The binder, an antibody Fv, covers a largely acidic surface on a DUF2185 domain-containing protein from Sphingosinicellaceae, where strands bearing hydrophobic side chains are bordered by proline-rich loops and short helices. All effects on binding reported here, like the structures behind them, are computational predictions rather than laboratory measurements.

Target sequence: MTVDVGDFCLVDQCILTDGVKVGFLYREPPEPGEPHGDSGWSIRGEAGDATDAEIDARAIAYVPLAAVLAVDDSWRHLVDSSPGSAFARSPRTWKFEAVDPDAE

Starting binder: VH: EVQLVESGGGLVQPGGSLRLSCATSGYYIYFSKDHWVRQAPGKGLEWVASIKVDIDRTNYNQRFKGRFTISLDKSKRTAYLQMNSLRAEDTAVYYCASTFIFSFEYWGQGTLVTVSS VL: DIQMTQSPSSLSASVGDRVTITCRASQSISYDSTNLLHWYQQKPGKAPKVLISYSSTLKSGVPSRFSGSGSGTDFTLTISSLQPEDFATYYCQHSFGRPWTFGQGTKVEIK

Backbone model:
């Protein structure tokens, strides 16, 4: 099923503003009745050298999927993945691999 | 270490109010959800409400619509359940729980609410 | 609301027995190949503990004697060789849509 990229997602603001690349993403069932539509996607930046405390302090934005794709298109092939899907960027290959969303 | 600690339970008369608290520590709160799940004595589990920490999005089991309100104070890492117009059938252990994404990964010890004259 | 029906409501078993618990949803709780069905264990006086997510994914620290299977509407939790610490109540729960609902529970008792 094709996702409308005008639907909104949660994203680490540093991806939108600071050049941080997408590192982890997962899809929940979309919430019905959201004003702009909810894609169910949550999109997290790669950790880099950040400590756990720095990662915990990252601000979150709620924006259209299209806004995230405009700054980092590397995950576009995953955008139509069904709810329940999760993907992590491999530090070895730099490619996304499907992962258990609750395993961290 | 992840910890969820409920407080605020007790004995209350029908029609009364209570506010439950769930203090959390030891995990990333900004992409998790906090929930209240209750269990009447000798009965099964019932989802009450949730709040998505990142954006304060709340959802309710419609059985409790208008009587129960979930909220979050991010600076205190504490979720709340305001319960109004309490009835005898609201007697239960109330657990706070958090989901990472889909399943209830972490649970508190529960706090007992007894609604009785 | 999606109703979750567990069977049996209770059972008696001996250490070493194979135990099977079923859970049926009143409608499909799957997206394609992803089953939004989770299993919990609860011991008396304790909060529930997640055992299995997505029908079949064993959570970290859960013994390999626990397994889950199923899709769509029909799901099964299996304990291959029951141990003394496994006597508890087991719940299935879906996260497909609101409200999230639990099965009524299956109590596993010492025979």
């Amino acid at each position: 099923m094709t996702v409308d990229v005008g639907d909104f997602c949660l994203v680490d603001q540093c991806i939108l503003t600071d050049g941080v690349k997408v590192g982890f993403l997962y899809r929940e069932p979309p919430e019905p009745g959201e004003p702009h539509g909810d894609s169910g996607w949550s999109i997290r930046g790669e950790a880099g050298d950040a400590t756990d405390a720095e990662i915990d302090a990252r601000a979150i934005a709620y924006v259209p999927l299209a806004a995230v794709l405009a700054v980092d298109d590397s995950w576009r092939h995953l955008v139509d993945s069904s709810p329940g899907s999760a993907f992590a960027r491999s530090p070895r290959t730099w490619k996304f691999e499907a992962v258990d969303p609750d395993a961290e | 270490e992840v910890q969820l600690v409920e407080s605020g339970g007790g004995l209350v008369q029908p029609g009364g109010s209570l506010r439950l608290s769930c203090a959390t520590s030891g995990y990333y709160i900004y992409f998790s959800k906090d929930h209240w799940v209750r269990q009447a004595p000798g009965k099964g589990l019932e989802w009450v409400a949730s709040i998505k920490v990142d954006i304060d999005r709340t959802n309710y089991n419609q059985r409790f619509k208008g009587r129960f309100t979930i909220s979050l104070d991010k600076s205190k890492r504490t979720a709340y359940l305001q319960m109004n117009s309490l009835r005898a059938e609201d007697t239960a252990v109330y657990y706070c729980a958090s989901t990472f994404i889909f399943s209830f990964e972490y649970w508190g010890q529960g706090t007992l609410v007894t609604v009785s004259s | 609301d999606i109703q979750m029906t567990q069977s049996p409501s209770s059972l008696s078993a001996s250490v070493g027995d194979r135990v099977t618990i079923t859970c049926r949803a009143s409608q499909s709780i799957s997206y394609d190949s992803t089953n939004l069905l989770h299993w919990y264990q609860q011991k008396p006086g304790k909060a529930p503990k997640v055992l299995i997510s997505y029908s079949s994914t064993l959570k970290s620290g859960v013994p390999s004697r626990f397994s889950g299977s199923g899709s769509g509407t029909d799901f099964t939790l299996t304990i291959s060789s029951l141990q003394p610490e496994d006597f508890a109540t087991y719940y299935c729960q879906h996260s497909f849509g609101r409200p999230w609902t639990f099965g009524q529970g299956t109590k596993v008792e010492i025979k």

Numbering is sequential along each chain. Binder residues are marked HC (heavy chain) or LC (light chain), and unmarked residues belong to the target. Each variant is compared with its parent, the best design up to that point, and its replacements are carried forward only where stated.

The HC Y28K/I29R/I101M variant is predicted to bind the target about as well as the starting design. The new CDR-H1 cations only graze the acidic helix around D56, as the old residues do, and form no salt bridge. In CDR-H3, methionine rests on Y26 and P101 just as isoleucine does.

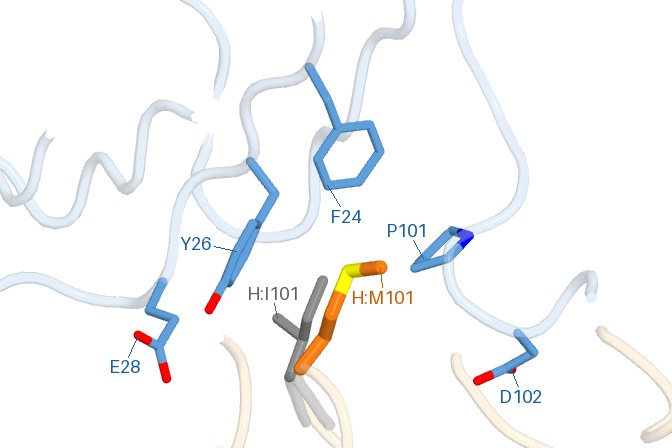
HC I101M beside F24, Y26 and P101, with the old side chain in gray, the new one in orange and target residues in blue. In every panel, a dashed line is a polar contact in that particular model; the text follows the consensus of the predictions, so the two can differ.

The predicted affinity of the HC N59L/F100Y, LC R98D variant decreases. No reliable pose emerges, so its contacts are unknown. In the parent, LC R98 forms a salt bridge with E31, which an aspartate might repel, but the three replacements cannot be separated.

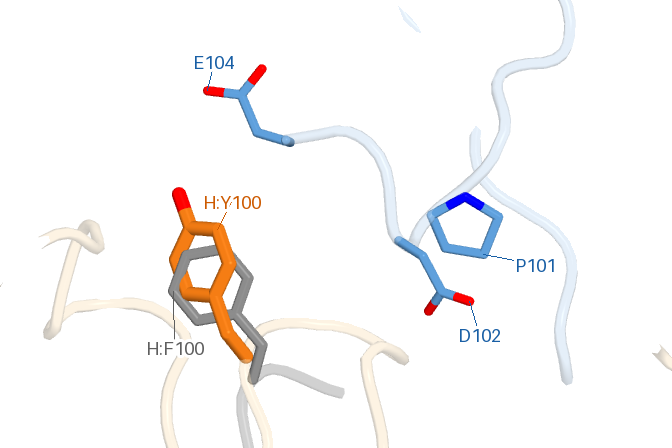
HC F100Y with target P101, D102 and E104.

In the HC E105K variant, the modelled interaction with the target is strengthened. The original CDR-H3 glutamate sits close to the like-charged D102. Lysine instead lies against D102, hydrogen bonds to its backbone and forms a salt bridge with E104, apparently turning repulsion into attraction at the acidic C-terminus. HC Y30 also gains a hydrogen bond to D12, and HC F31 reaches F24. This variant becomes the parent.

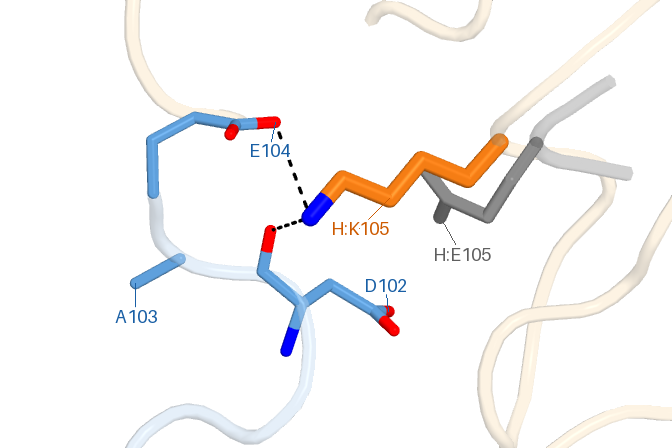
HC E105K with target D102, A103 and E104.

For HC I101L, the computed verdict is a loss. Isoleucine spans F24, Y26 and P101, whereas leucine keeps only the last two, and HC F31 also leaves F24. Since the two side chains are similarly hydrophobic, shape is the likely cause.

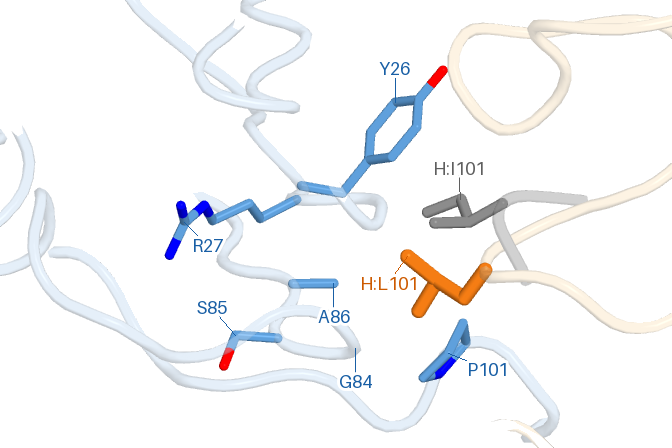
HC I101L with target Y26, A86 and P101, the old binder superimposed on the new pose.

Under HC F100W/I101K with LC D32W, predicted affinity goes down. LC W32 in CDR-L1 extends the contact with M1 to T2, V3, R27 and P83, while HC W100 trades P101 for E104. HC K101 hydrogen bonds to the P101 backbone but places a charge against F24 and Y26, a cost that may outweigh the added surface.

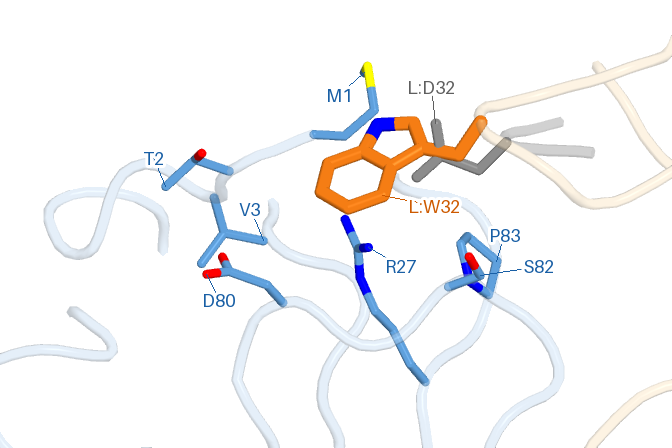
LC D32W with target M1, T2, V3, R27 and P83.

The HC I29M/F100D, LC R98Y variant is expected to bind about as well as the parent. The backbone hydrogen bond of HC residue 29 moves from D56 to R44, HC D100 sits by the like-charged D102, and LC Y98 lies against E31 without the salt bridge. New packing by HC Y27 on D56 and LC Y31 on P29 may offset the poorer charge pairing.

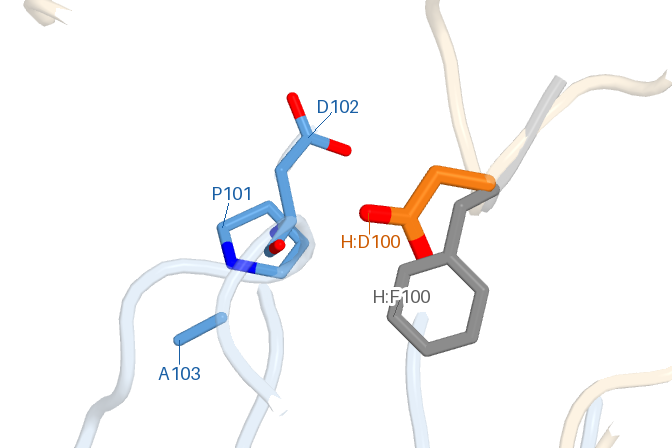
HC F100D with target P101, D102 and A103.

The computed affinity of the HC F31I, LC Y31F/K59Q variant is maintained. HC I31 gives up F24 and R44, LC F31 keeps P83 but not P30, and LC Q59 stays against D102 without the salt bridges to D100 and D102. The pose shifts, and fresh CDR-H1 contacts with R44, D52 and I55 may compensate.

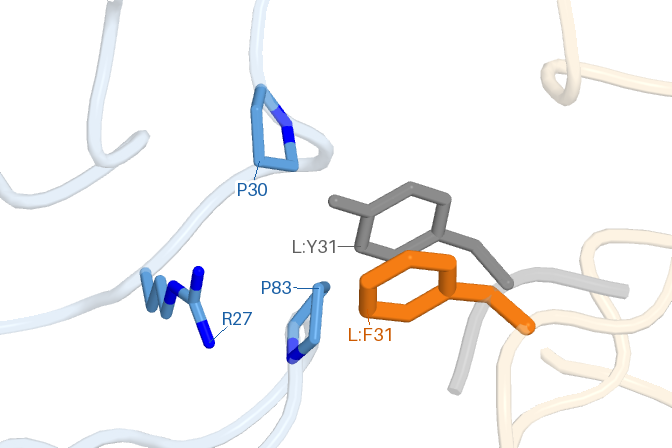
LC Y31F with target R27, P30 and P83.

In the HC F31Y, LC T34V variant, the predicted interaction is weakened. HC Y31 retains F24 and R44 and adds Y26. LC V34 lacks the hydroxyl with which threonine bonds to the P83 backbone, and it contacts S82 instead, making it the more plausible source of the loss.

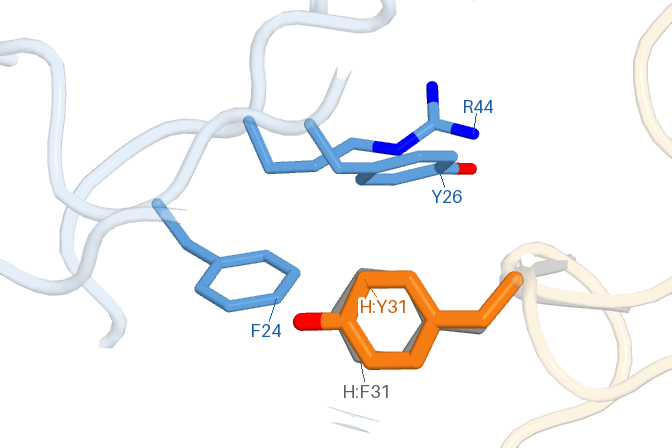
HC F31Y with target F24, Y26 and R44.

For HC F31Y with LC D32E, the computed verdict is neutral. The tyrosine again adds Y26, and the longer LC E32 keeps M1 while reaching a salt bridge with R27. Tolerance of HC F31Y here further implicates LC T34V in the preceding result.

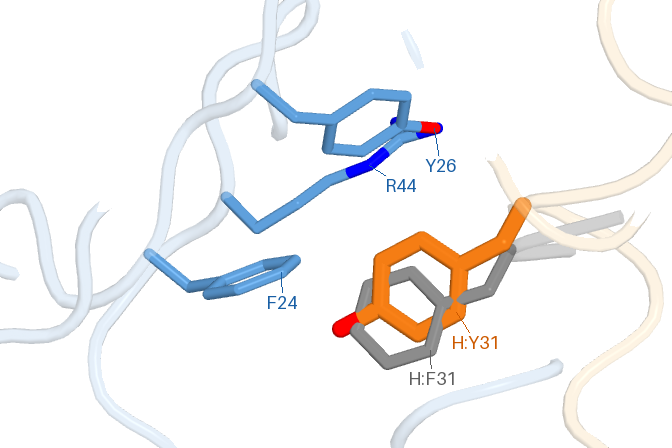
HC F31Y beside target F24, Y26 and R44.

Under HC Y30F with LC L36W/S95T, predicted affinity goes down sharply. HC Y30 hydrogen bonds to D12 and nestles among R44, I55, D56 and I60, whereas phenylalanine holds no stable contact. LC W36 keeps P29 and adds P83, and LC T95 loses a marginal contact with P29. The missing hydroxyl may dislodge HC residue 30, although the bulky tryptophan could also disturb the fit.

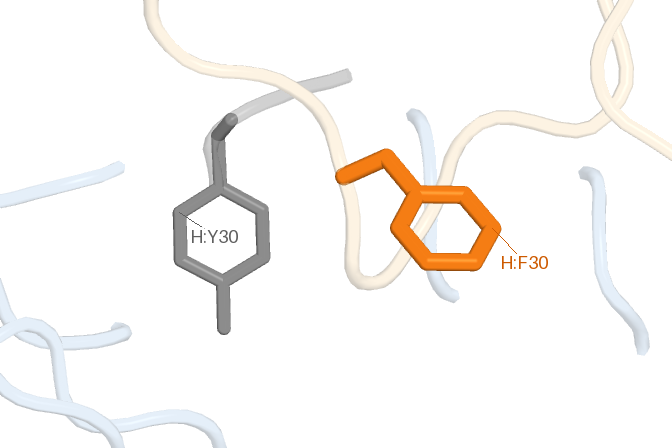
HC Y30F, with the old binder superimposed on the new pose and no target residue near enough to draw.

The HC I29L/K105R, LC T34W variant is predicted to bind worse. HC L29 preserves the backbone bond to D56. HC R105 keeps the positive charge but only brushes D102 and E104, and LC W34 covers P83 and G84 without threonine's hydrogen bond. Either loss of polar contacts could account for the result.

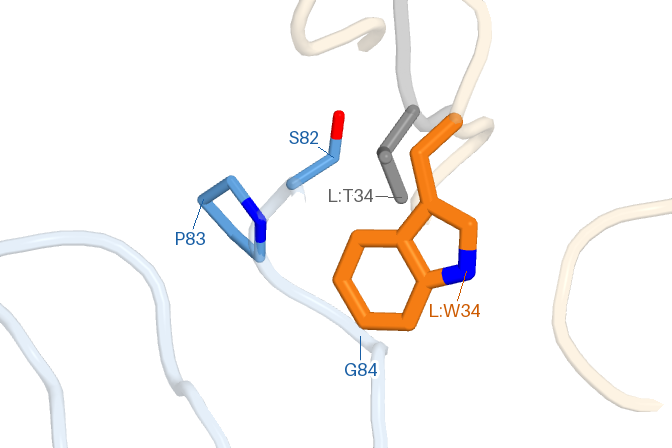
LC T34W with target S82, P83 and G84.

The modelled affinity of the LC D32E variant is maintained. Glutamate keeps M1 and adds both P83 and the salt bridge with R27. That ion pair brings no evident benefit here, perhaps because water competes for both charges.

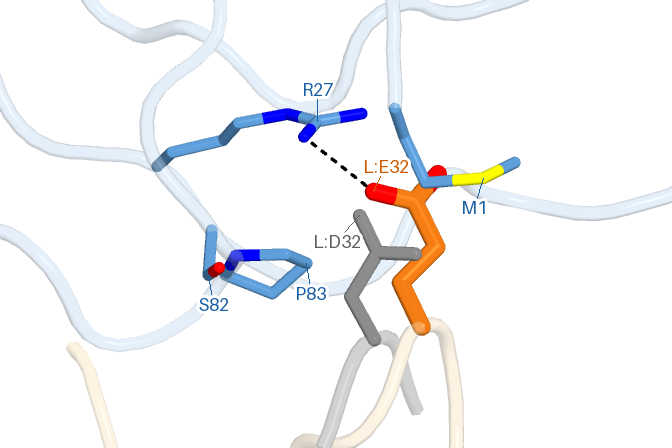
LC D32E with target M1, R27, S82 and P83.

In the HC F104I, LC S55A/K59Q variant, the predicted interaction is strengthened. Neither HC residue 104 in CDR-H3 nor LC residue 55 in CDR-L2 makes lasting contact with the target before or after, and LC Q59 again forfeits the salt bridges to D100 and D102. Direct contacts therefore do not explain the gain. HC F102 exchanges R27 for A86, which hints at a repositioned CDR-H3. All three replacements pass into the parent.

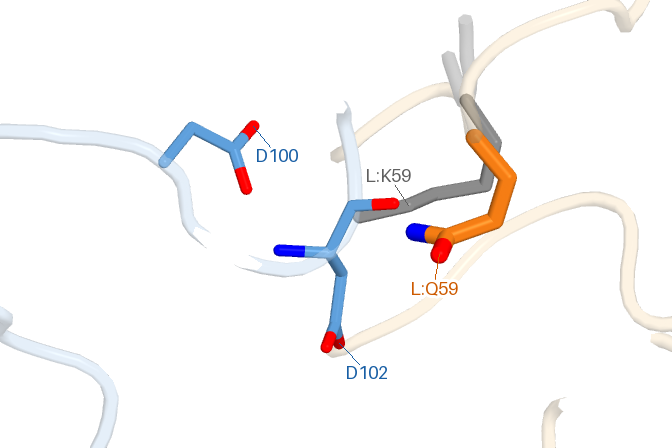
LC K59Q with target D100 and D102.

For HC I55L/R57K/I101V, the computed verdict is a large loss. In CDR-H2, HC L55 adds I60 and Y62 to its L10 contact, while HC K57 keeps the hydrogen bond to Y62 but leaves E31. The shorter HC V101 no longer reaches F24, and CDR-H1 loses contacts with target I55 and D56. An underfilled hydrophobic patch may contribute, though no replacement is isolated.

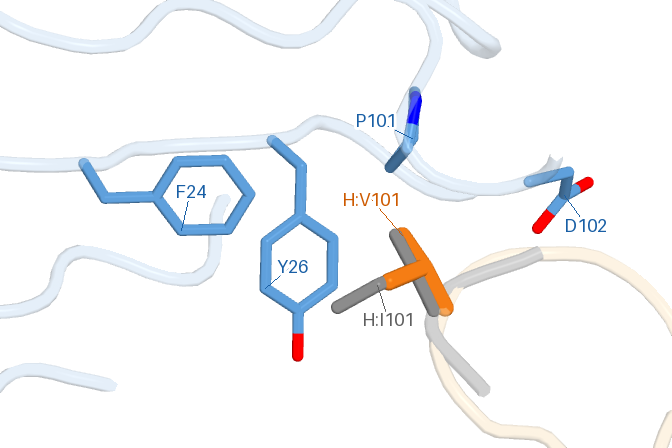
HC I101V with target F24, Y26 and P101.

Under HC K52Y with LC D32E, predicted affinity goes up. HC Y52 in CDR-H2 stays against L10 and gives up the salt bridge with E28, while LC E32 exchanges a backbone bond to S82 for the R27 salt bridge. Because LC D32E alone is neutral in the previous parent, the tyrosine is the likelier contributor, perhaps because a ring suits L10 better than a charged chain does. Both replacements are carried forward.

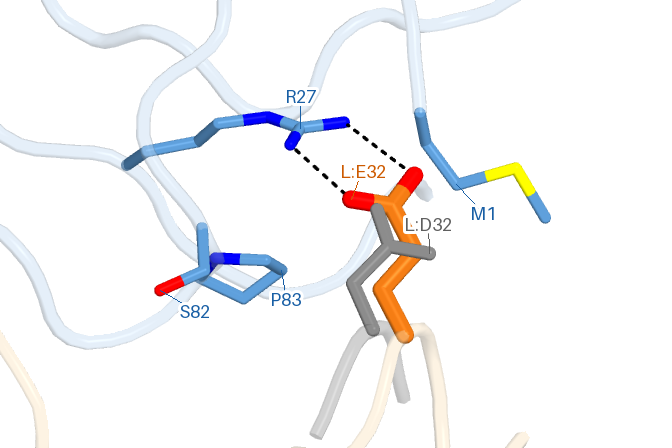
LC D32E beside target M1, R27, S82 and P83.

The HC Y52K, LC L36F variant is predicted to bind far worse. The restored lysine regains E28 but sits near the like-charged R44, and the CDR-H2 hydrogen bonds to Y62 and E31 disappear. LC F36 adds P83 to its P29 contact, as tryptophan does. Both variants with an aromatic residue there fare very poorly, so crowding may share the blame.

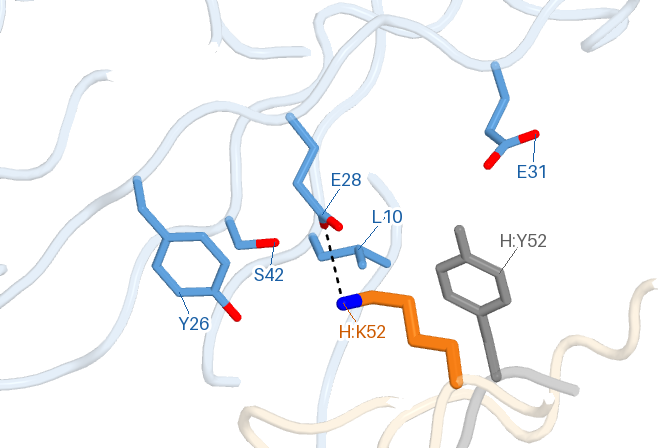
HC Y52K with target L10, Y26, E28 and E31.

The expected affinity of the HC I101L variant, now made in the updated parent, decreases. Leucine touches F24, Y26 and P101 just as isoleucine does, so the contacts offer no explanation. The same outcome in two parents suggests a preference for isoleucine's shape that goes beyond reaching F24.

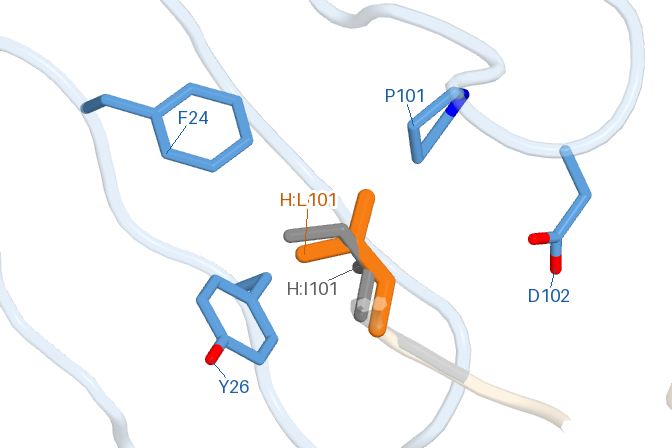
HC I101L with target F24, Y26 and P101.

The best design combines HC K52Y/F104I/E105K with LC D32E/S55A/K59Q. It is predicted to bind far better than the starting design, and its interface is modelled with confidence.

Final binder: VH: EVQLVESGGGLVQPGGSLRLSCATSGYYIYFSKDHWVRQAPGKGLEWVASIYVDIDRTNYNQRFKGRFTISLDKSKRTAYLQMNSLRAEDTAVYYCASTFIFSIKYWGQGTLVTVSS VL: DIQMTQSPSSLSASVGDRVTITCRASQSISYESTNLLHWYQQKPGKAPKVLISYASTLQSGVPSRFSGSGSGTDFTLTISSLQPEDFATYYCQHSFGRPWTFGQGTKVEIK

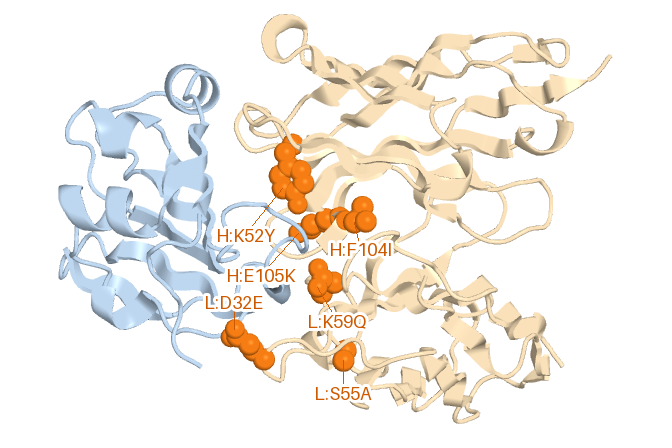
The final complex, with the target in pale blue, the binder in pale orange and side chains that differ from the start as orange spheres.

The predictions favor a hydrophobic CDR-H3 surrounded by well-placed polar and basic groups. HC I101 covers F24, Y26 and P101, and HC F102 lies across Y26 and the G84 to A86 strand. Lysine at HC 105, facing the acidic C-terminus, is the only replacement predicted to help on its own. Other target acids pair with cations: E28 with HC K33, E34 with HC R57, D56 with HC R77 and E31 with LC R98. Combined replacements suggest, less firmly, tyrosine at HC 30 against the I55 and D56 helix, tyrosine at HC 52 against L10, threonine at LC 34 for the P83 backbone and leucine at LC 36 on P29.

The predictions disfavor glutamate at HC 105 and leucine at HC 101. Lysine or valine at HC 101 and aromatic residues at LC 36 occur only in losing combinations, whereas methionine at HC 101 appears tolerated. Extra contacts and salt bridges are not reliably rewarded, and those of LC K59 appear dispensable. In these models the target is best served by removing charge repulsion and fitting side-chain shape to its hydrophobic patches.